# Shaping a minibinder for a Roadblock/LAMTOR2 domain protein

The target is a Roadblock/LAMTOR2 domain-containing protein from Gammaproteobacteria, and the design is a helical minibinder of 82 residues.

Target sequence: MPANTELRDYADSAFGQHMENYAAIDLICLATSDGFPIVSRSLDRIHFELDTLAAASSTLHSVSNAVSKQILLKPFRVAFIESEKGNVAFVSLQLQQGEFVLTMSADESMNIGQLRVMISRLAEQISNNFH

Starting binder: SSIEDFFNFLNSQLEYLSSLREELKREGGDDEWKERILNIYEEVAEHGIRVAKRFEERGKSPSPELIELYISIFSSLSFLLR

The predicted pose of the binder on its target:
């Protein structure tokens, strides 16, 4: 856990900047691949339990990756949940500290294409600093 | 406790998987579709154990919503094996 302090502080700042620039983004979470939350930011109206979100995101990523590999025989890249009130994306990050799952949720004003760009940009930003 | 219940549930899934793999071997072991589904089932169960260990290490318990997610996933995978 102490080894992730620099990652946590960097990610927290990056999350804040993204949410300031794009009001549609309502939640961002970085967790270890086994579901331990590193850092999150959310709008006050978003009610969630952080440990559950981190574990669920890690779990859904794992299932998506397994389906892609085992059934489709295709390398996994990103997964989306499209819902009536907005969309969610998850990607994995391979960093020097290990593998992580990045989750981004946005309201309906940000379509899936925009969300894909935003989470990819954030993932690249973090990876460039901790690869 | 809910963390103990979660571990018991996940271990029961691993035991069920072991019995299904043995059954598949007795049937000739040629069903690549079932083998791939069993691989996914195992990956999810083993991932669940790692998640549960993280909750245990932190002195926390998984939420009912998380447990329901795992139940739903295993139910779906089990249906595909029929």
């Amino acid at each position: 856990m102490p080894a992730n302090t620099e990652l946590r502080d960097y990610a927290d700042s990056a999350f804040g900047q993204h949410m300031e620039n794009y009001a549609a983004i309502d939640l961002i979470c970085l967790a270890t691949s086994d579901g331990f939350p590193i850092v999150s930011r959310s709008l006050d109206r978003i009610h969630f339990e952080l440990d559950t979100l981190a574990a669920a995101s890690s779990t859904l990523h794992s299932v998506s990756n397994a389906v892609s590999k085992q059934i489709l025989l295709k390398p996994f890249r990103v997964a989306f949940i499209e819902s009536e009130k907005g969309n969610v994306a998850f990607v994995s990050l391979q960093l020097q500290q290990g593998e992580f799952v990045l989750t981004m949720s946005a309201d309906e004003s940000m379509n899936i294409g925009q969300l894909r760009v935003m989470i990819s940009r954030l993932a690249e930003q973090i990876s460039n600093n901790f690869h | 406790s809910s963390i103990e219940d979660f571990f018991n549930f996940l271990n029961s899934q691993l035991e069920y998987l072991s019995s299904l793999r043995e059954e598949l071997k007795r049937e000739g072991g040629d069903d690549e579709w079932k083998e791939r589904i069993l691989n996914i089932y195992e990956e999810v169960a083993e991932h669940g154990i790692r998640v549960a260990k993280r909750f245990e290490e932190r002195g926390k318990s998984p939420s009912p919503e998380l447990i329901e997610l795992y139940i739903s996933i295993f139910s779906s995978l089990s249906f595909l094996l029929r």

The target's site is mostly helical. Small and nonpolar side chains, including A55, A56, V63, A66 and V67, run between acidic D51 at one end and K69, Q70 and I71 at the other. Beside them lies a loop, S33 to P37. The binder meets this surface with helix 2, helix 3 and the loop joining them.

Every structure and every shift in binding described here is predicted, not measured. Each trial alters the best design so far, called the parent, and is compared with it.

## W33Y/R54Q

If W33Y/R54Q were made, would binding to the target suffer? No, predicted binding would actually improve.

On binder helix 2, W33 rests against target I71, whereas Y33 finds no lasting contact. Further along, R54 forms a salt bridge with target D34. Q54 instead hydrogen bonds to the backbone of target G35, still lying against target F36, and binder R50 takes over the salt bridge. Gaining a hydrogen bond while keeping a charge pair may explain the improvement, though neither change is tested alone. Both are carried forward.

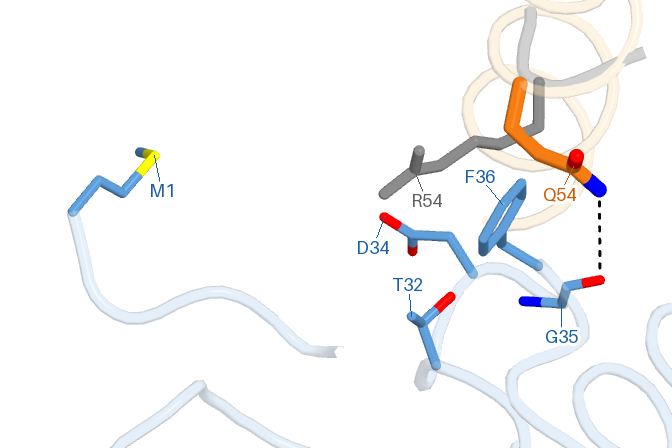
R54Q, with the old side chain in gray, the new one in orange, and target residues including D34, G35 and F36 in blue. Dashes in these pictures mark polar contacts in a single prediction; some don't hold up in repeat predictions, and the text doesn't count them.

## E43D/R50S

Can I order E43D/R50S without worrying about losing binding? Yes, binding is expected to hold steady.

Both helix 2 side chains get shorter. D43 loses the salt bridge to target K69 and the hydrogen bond to target Q70, and S50 loses the salt bridge to target D34. Binder Q54 picks up contact with D34, which may compensate, or these charge pairs may simply add little. The parent stays.

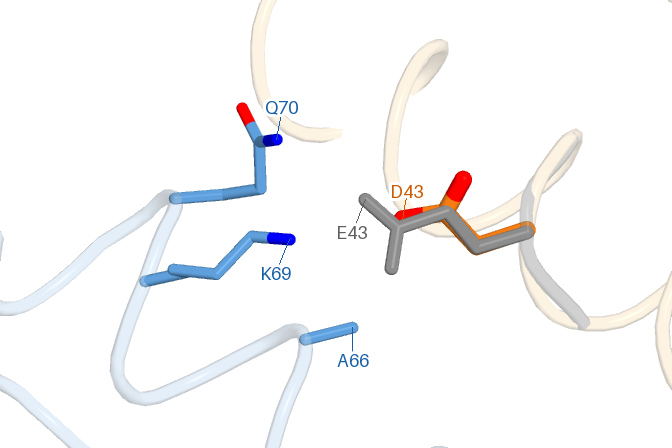
E43D beside target A66, K69 and Q70.

## E43N/K60R

What happens to binding in the E43N/K60R variant? It is predicted to stay about the same.

N43 trades the links to target K69 and Q70 for hydrogen bonds to target S62. In the binder's loop, R60 pairs with target D51 just as lysine does. These look like even exchanges, and neither is adopted.

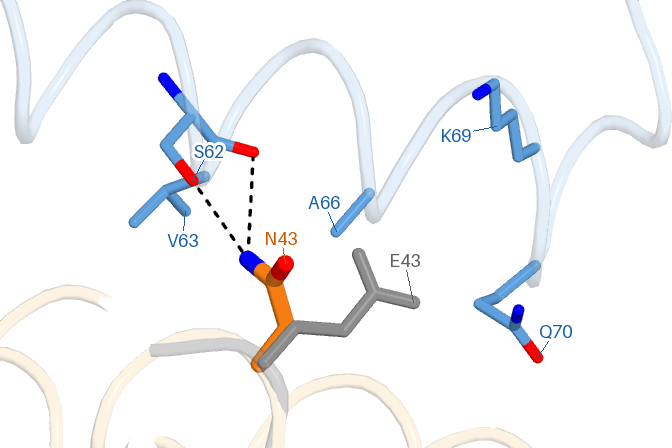
E43N with target S62, A66, K69 and Q70.

## V51T

Is the interaction with the target likely to be reinforced by V51T? No, the prediction is that it is undermined.

Binder V51, on helix 2, only grazes target D34, A55, S58 and T59. Threonine is similar in size, and its hydroxyl bonds to the backbone of target D34. That bond may not repay the cost of taking a polar group out of water. Valine remains.

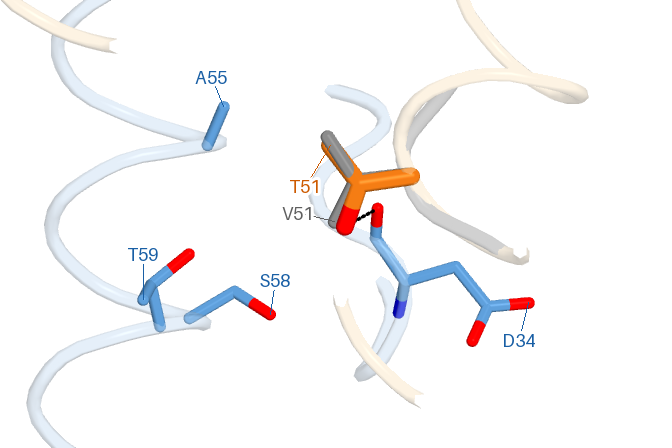
V51T among target D34, A55, S58 and T59.

## V51R/R58W

Would binding suffer if V51R/R58W were made? Yes, predicted binding would suffer badly.

In the parent, R58 on helix 2 lies against target F36 and pairs with target D51. Tryptophan cannot supply that charge, while arginine at binder position 51 puts a long, charged chain in a valine's place. The variant has no reliable modelled placement, so either could be responsible. Both are dropped.

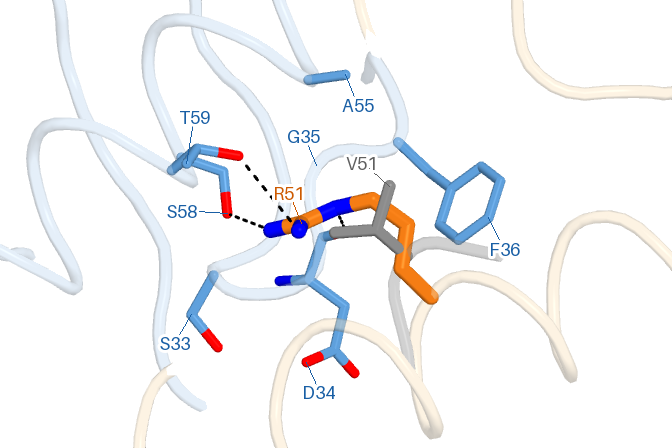
V51R near the target's S33 to F36 loop, A55, S58 and T59.

## F55P/L66R

Can I order F55P/L66R with no fear of weaker binding? No, computed binding drops steeply.

Binder F55 covers target D51 and A55, and L66 on helix 3 covers target A55 and A56. How the variant would sit is uncertain, but proline tends to break helices, and arginine is a poor partner for two alanines. The parent is kept.

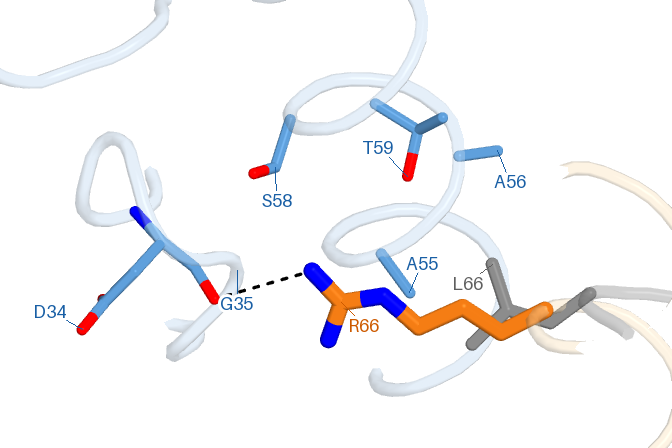
L66R with target A55, A56, S58 and T59.

## R58Y/I73T

What becomes of binding with R58Y/I73T? It is predicted to fall a long way.

Tyrosine lacks the charge that R58 offers target D51, and threonine puts a smaller, polar group where binder I73 meets nonpolar target V63. No trustworthy complex emerges to show which loss matters more. Neither change is retained.

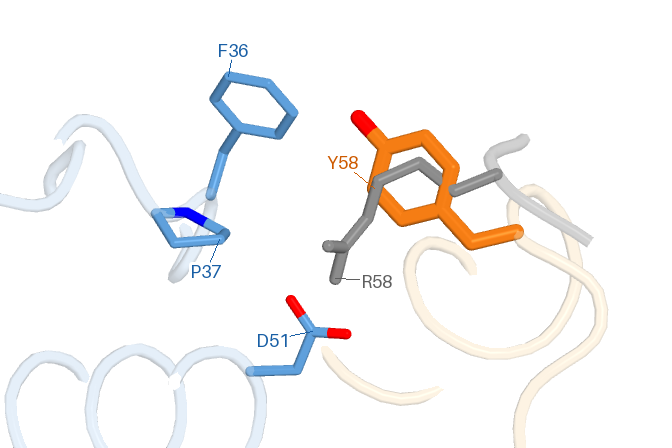
R58Y beside target F36, P37 and D51.

## R36A

Is R36A likely to reinforce the interaction? Yes, the modelled interaction is stronger.

In the parent, R36 on helix 2 merely brushes target Q70 and I71. Alanine settles against Q70, and binder L69 gains contact with target L60. This single change earns the credit, perhaps because a compact, helix-favoring residue replaces a flexible one that does little. A36 joins Y33 and Q54 in the parent.

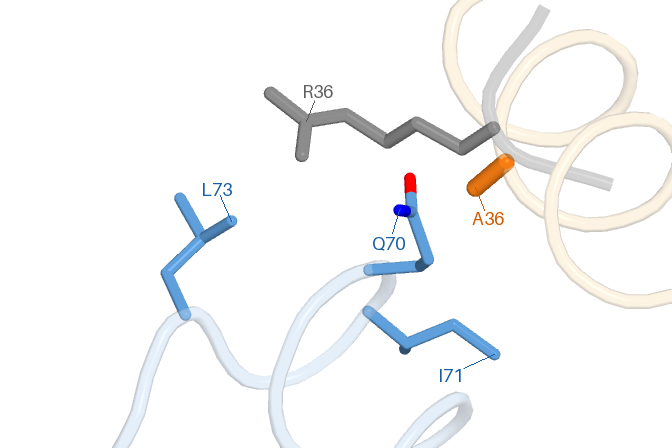
R36A next to target Q70, I71 and L73.

## V51L/F55L/L66M/I73K

If V51L/F55L/L66M/I73K were made, would binding suffer? Yes, the predicted loss is severe.

The first three changes stay nonpolar but reshape the surface facing target A55 and its neighbors. The fourth puts a charge where isoleucine meets target V63. With no dependable bound structure, poor fit and buried charge are only guesses. The parent stands.

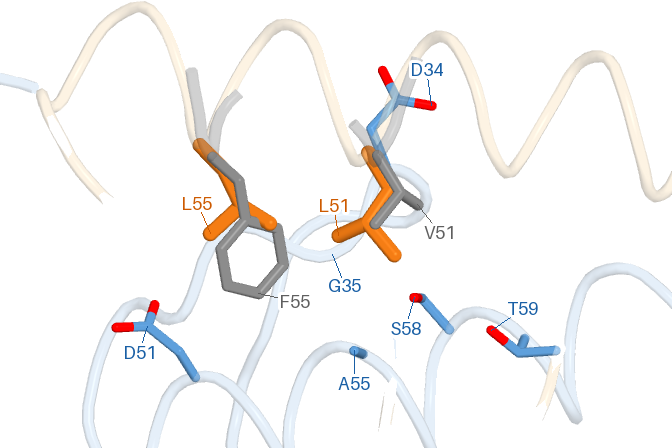
V51L and F55L with target D34, D51, A55 and T59.

## V51Y/F55Y

Can I order V51Y/F55Y and count on keeping binding? No, binding is expected to drop sharply.

Tyrosine is much bulkier than binder V51, and at binder position 55 it adds a hydroxyl to the ring that covers target D51 and A55. Crowding is plausible, although the variant cannot be placed with confidence. Both changes are set aside.

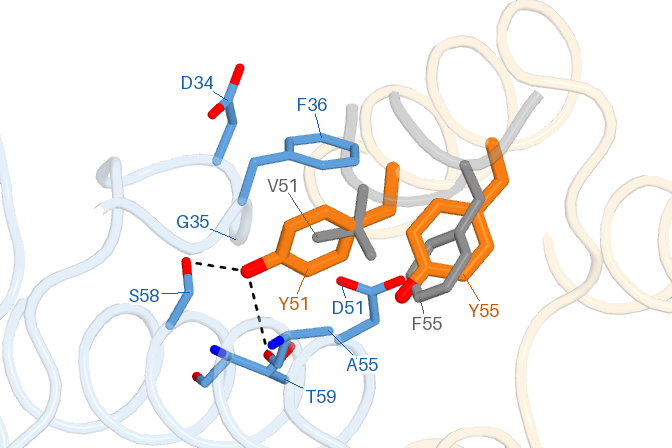
V51Y and F55Y with target D34, F36, D51 and A55.

## Y33F/Q54G/L66I/S78R

What happens to binding in the Y33F/Q54G/L66I/S78R variant? It is predicted to go down.

Binder positions 33 and 78 have no stable hold on the target before or after. I66 keeps target A55 and A56 and adds T52, but binder V44, H47 and S63 each lose packing. Glycine removes Q54's hydrogen bonds to the backbone of target D34 and G35 and may loosen helix 2, making it a reasonable but unproven suspect. The parent is unchanged.

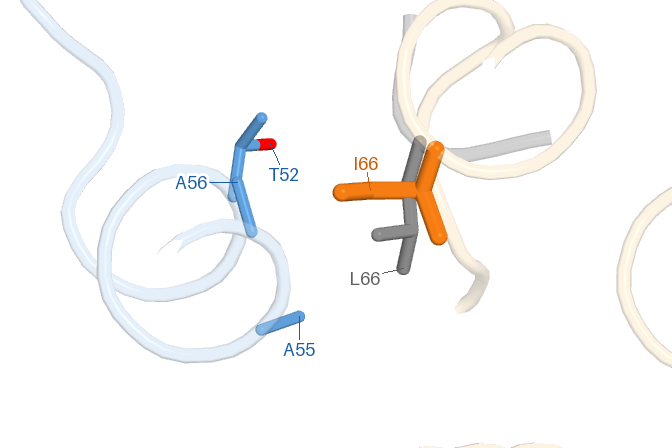
L66I beside target T52, A55 and A56.

## L17V/I40V/S61E/Y70H

Is the interaction likely to be reinforced by L17V/I40V/S61E/Y70H? Yes, it is computed to strengthen.

Binder V17, on helix 1, and E61, in the loop, make no persistent target contact. V40 covers target A66, V67, Q70 and I71 as isoleucine does, and H70 preserves tyrosine's hydrogen bond to target T59. Meanwhile, binder H47 switches its hydrogen bond from target S58 to the backbone of target S33, and binder A36 and L69 lose some packing. The contacts do not clearly explain the gain. All four changes enter the parent.

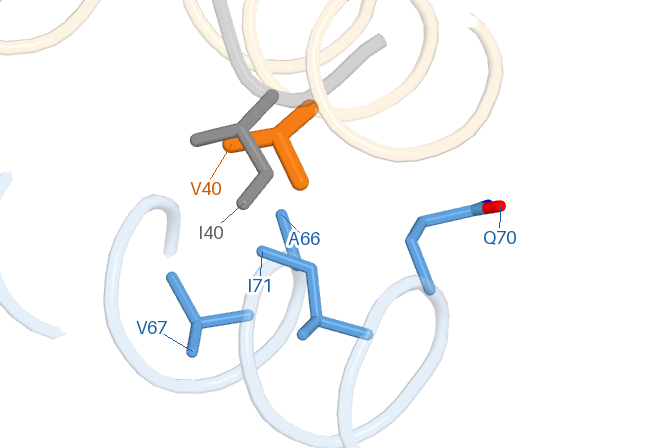
I40V with target A66, V67, Q70 and I71.

## I37T/E43R/V51I/L69W

Would making I37T/E43R/V51I/L69W hurt binding? Yes, predicted binding would be far weaker.

Binder I37 only skims target I71, but E43 pairs with target K69, which arginine could repel. The other changes add bulk where binder V51 meets target D34 and binder L69 meets target A56. These explanations stay tentative because no convincing arrangement is found. None of the changes is kept.

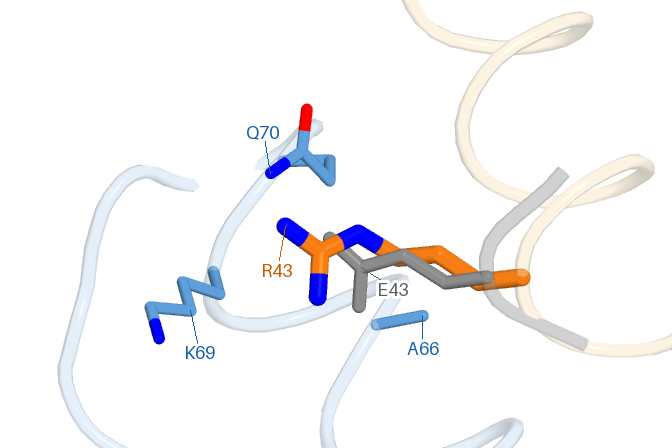
E43R near target A66, K69 and Q70.

## V40I/R58M

Can I order V40I/R58M without risking binding? No, a large drop is predicted.

Restoring isoleucine leaves binder position 40 with the same partners. M58 touches target D51 but loses both the salt bridge and the contact with target F36. Hydrogen bonds from binder Q54 to target G35 and from binder H70 to target T59 also disappear. The contacts point toward R58M without isolating it, and the parent stays.

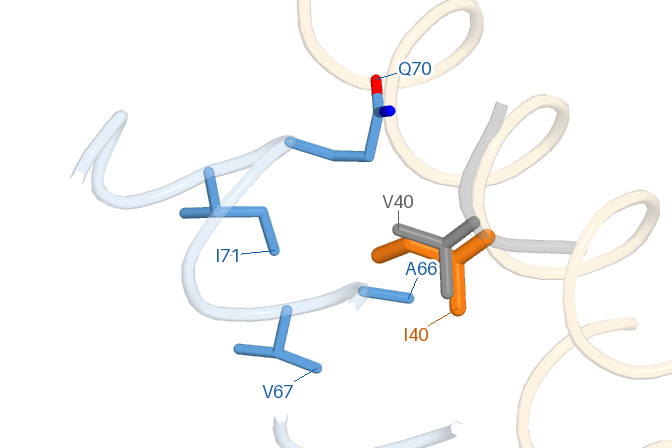
V40I among target A66, V67, Q70 and I71.

## V44A/R58M

How does binding fare in the V44A/R58M variant? It is expected to fall greatly.

A44 hardly reaches target V63, which valine contacts. M58 touches both target F36 and D51 this time, yet the salt bridge is again absent, as is binder Q54's bond to target G35. Binder H47 gains hydrogen bonds to target S58 and T59 while losing the one to S33. Two large losses sharing R58M suggest that arginine matters here, though each includes another change. The pair is discarded.

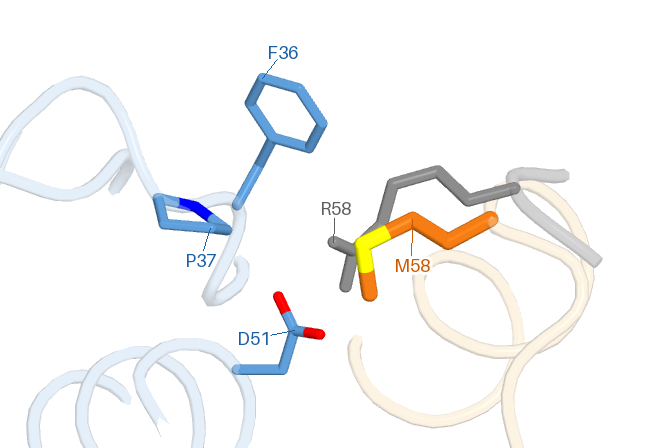
R58M with target F36, P37 and D51.

## Q54H

Is Q54H likely to strengthen the interaction? No, it is predicted to undermine it severely.

Histidine lies against target D34 and F36 but makes neither of glutamine's hydrogen bonds to the backbone of target D34 and G35. A flexible amide can probably reach these groups where a rigid ring cannot. This reading also fits arginine and glycine, neither of which makes those bonds. Q54 stays.

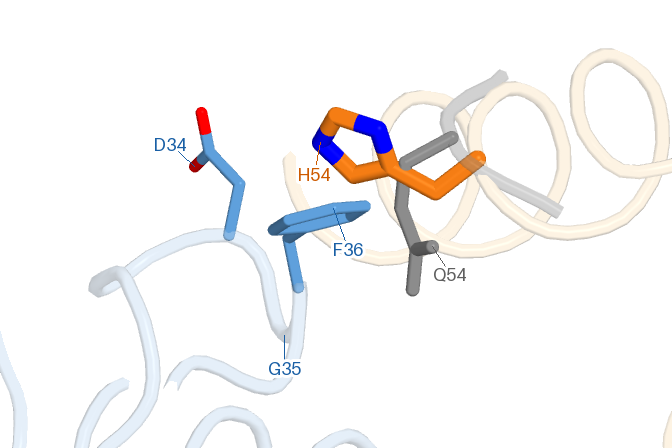
Q54H beside target D34, G35 and F36.

## E43A/F55W

If E43A/F55W were made, would binding suffer? Yes, modelled binding would suffer heavily.

A43 gives up the links to target K69 and Q70. W55 keeps target D51 and A55 and adds T52, but binder L66 loses target A56, and binder H70 loses its hydrogen bond to target T59. Since earlier variants tolerate aspartate or asparagine at binder position 43, the larger ring may be displacing helix 3, though alanine could contribute. Neither change is adopted.

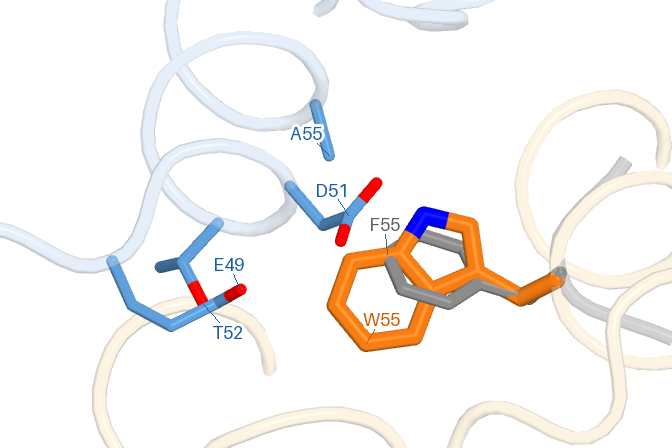
F55W near target E49, D51, T52 and A55.

## K60L

Can I order K60L without worrying about binding? Yes, predicted binding holds steady.

Leucine replaces the binder loop's salt bridge to target D51 with simple packing. Lysine, arginine and leucine all appear acceptable here, perhaps because binder R58 already gives D51 a charged partner. The parent keeps K60.

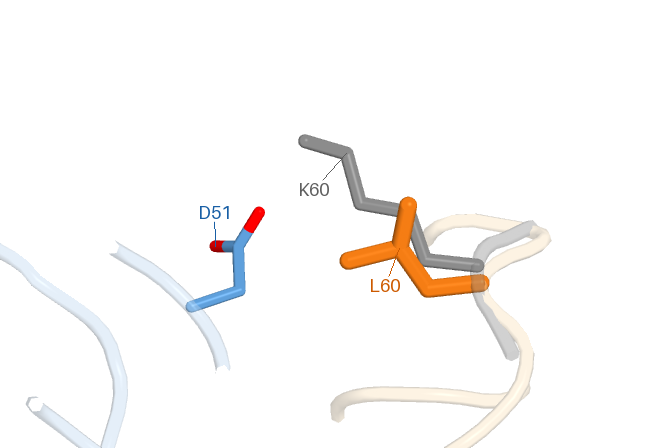
K60L beside target D51.

## The resulting design

The best design overall is L17V/W33Y/R36A/I40V/R54Q/S61E/Y70H. It is predicted to bind far better than the starting binder, and its interface is modelled with confidence.

Final binder: SSIEDFFNFLNSQLEYVSSLREELKREGGDDEYKEAILNVYEEVAEHGIRVAKQFEERGKEPSPELIELHISIFSSLSFLLR

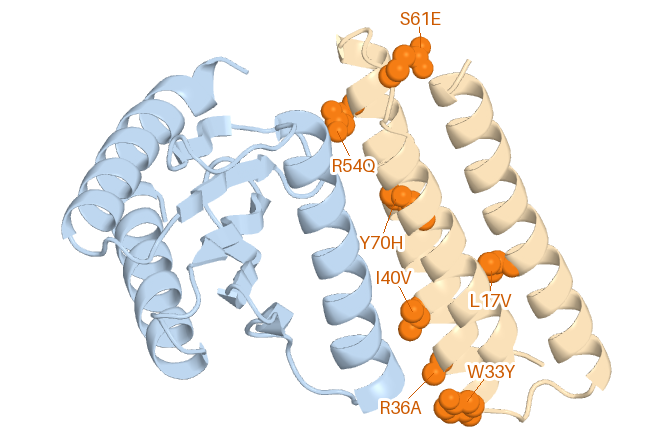
The whole final complex, with the target in pale blue, the binder in pale orange, and side chains that differ from the start as orange spheres.

## What this target wants from a binder

The predictions favor specific polar partners around the target's loop and D51. The clearest is binder Q54, which bonds to the backbone of target D34 and G35. Binder R58 also appears important, joining target F36 and D51, although it is only ever replaced alongside other changes. The salt bridges from binder E43, R50 and K60 seem more negotiable.

Over the target's helical surface, the predictions favor closely fitted nonpolar side chains: binder F55 and L66 over target A55 and A56, binder V44 and I73 against target V63, and binder V40 by target A66 and V67. Binder H47 and H70 supply hydrogen bonds to target S33 and T59, respectively. Single changes support alanine over arginine at binder position 36, and valine over threonine at binder position 51.

The predictions disfavor variants that add bulk at binder positions 51 or 55, put proline in helix 2, or bring charged or polar groups to binder positions 66 or 73, though this evidence comes from combined changes. They lean toward a compact, nonpolar center, with glutamine and arginine holding the target's loop beside it.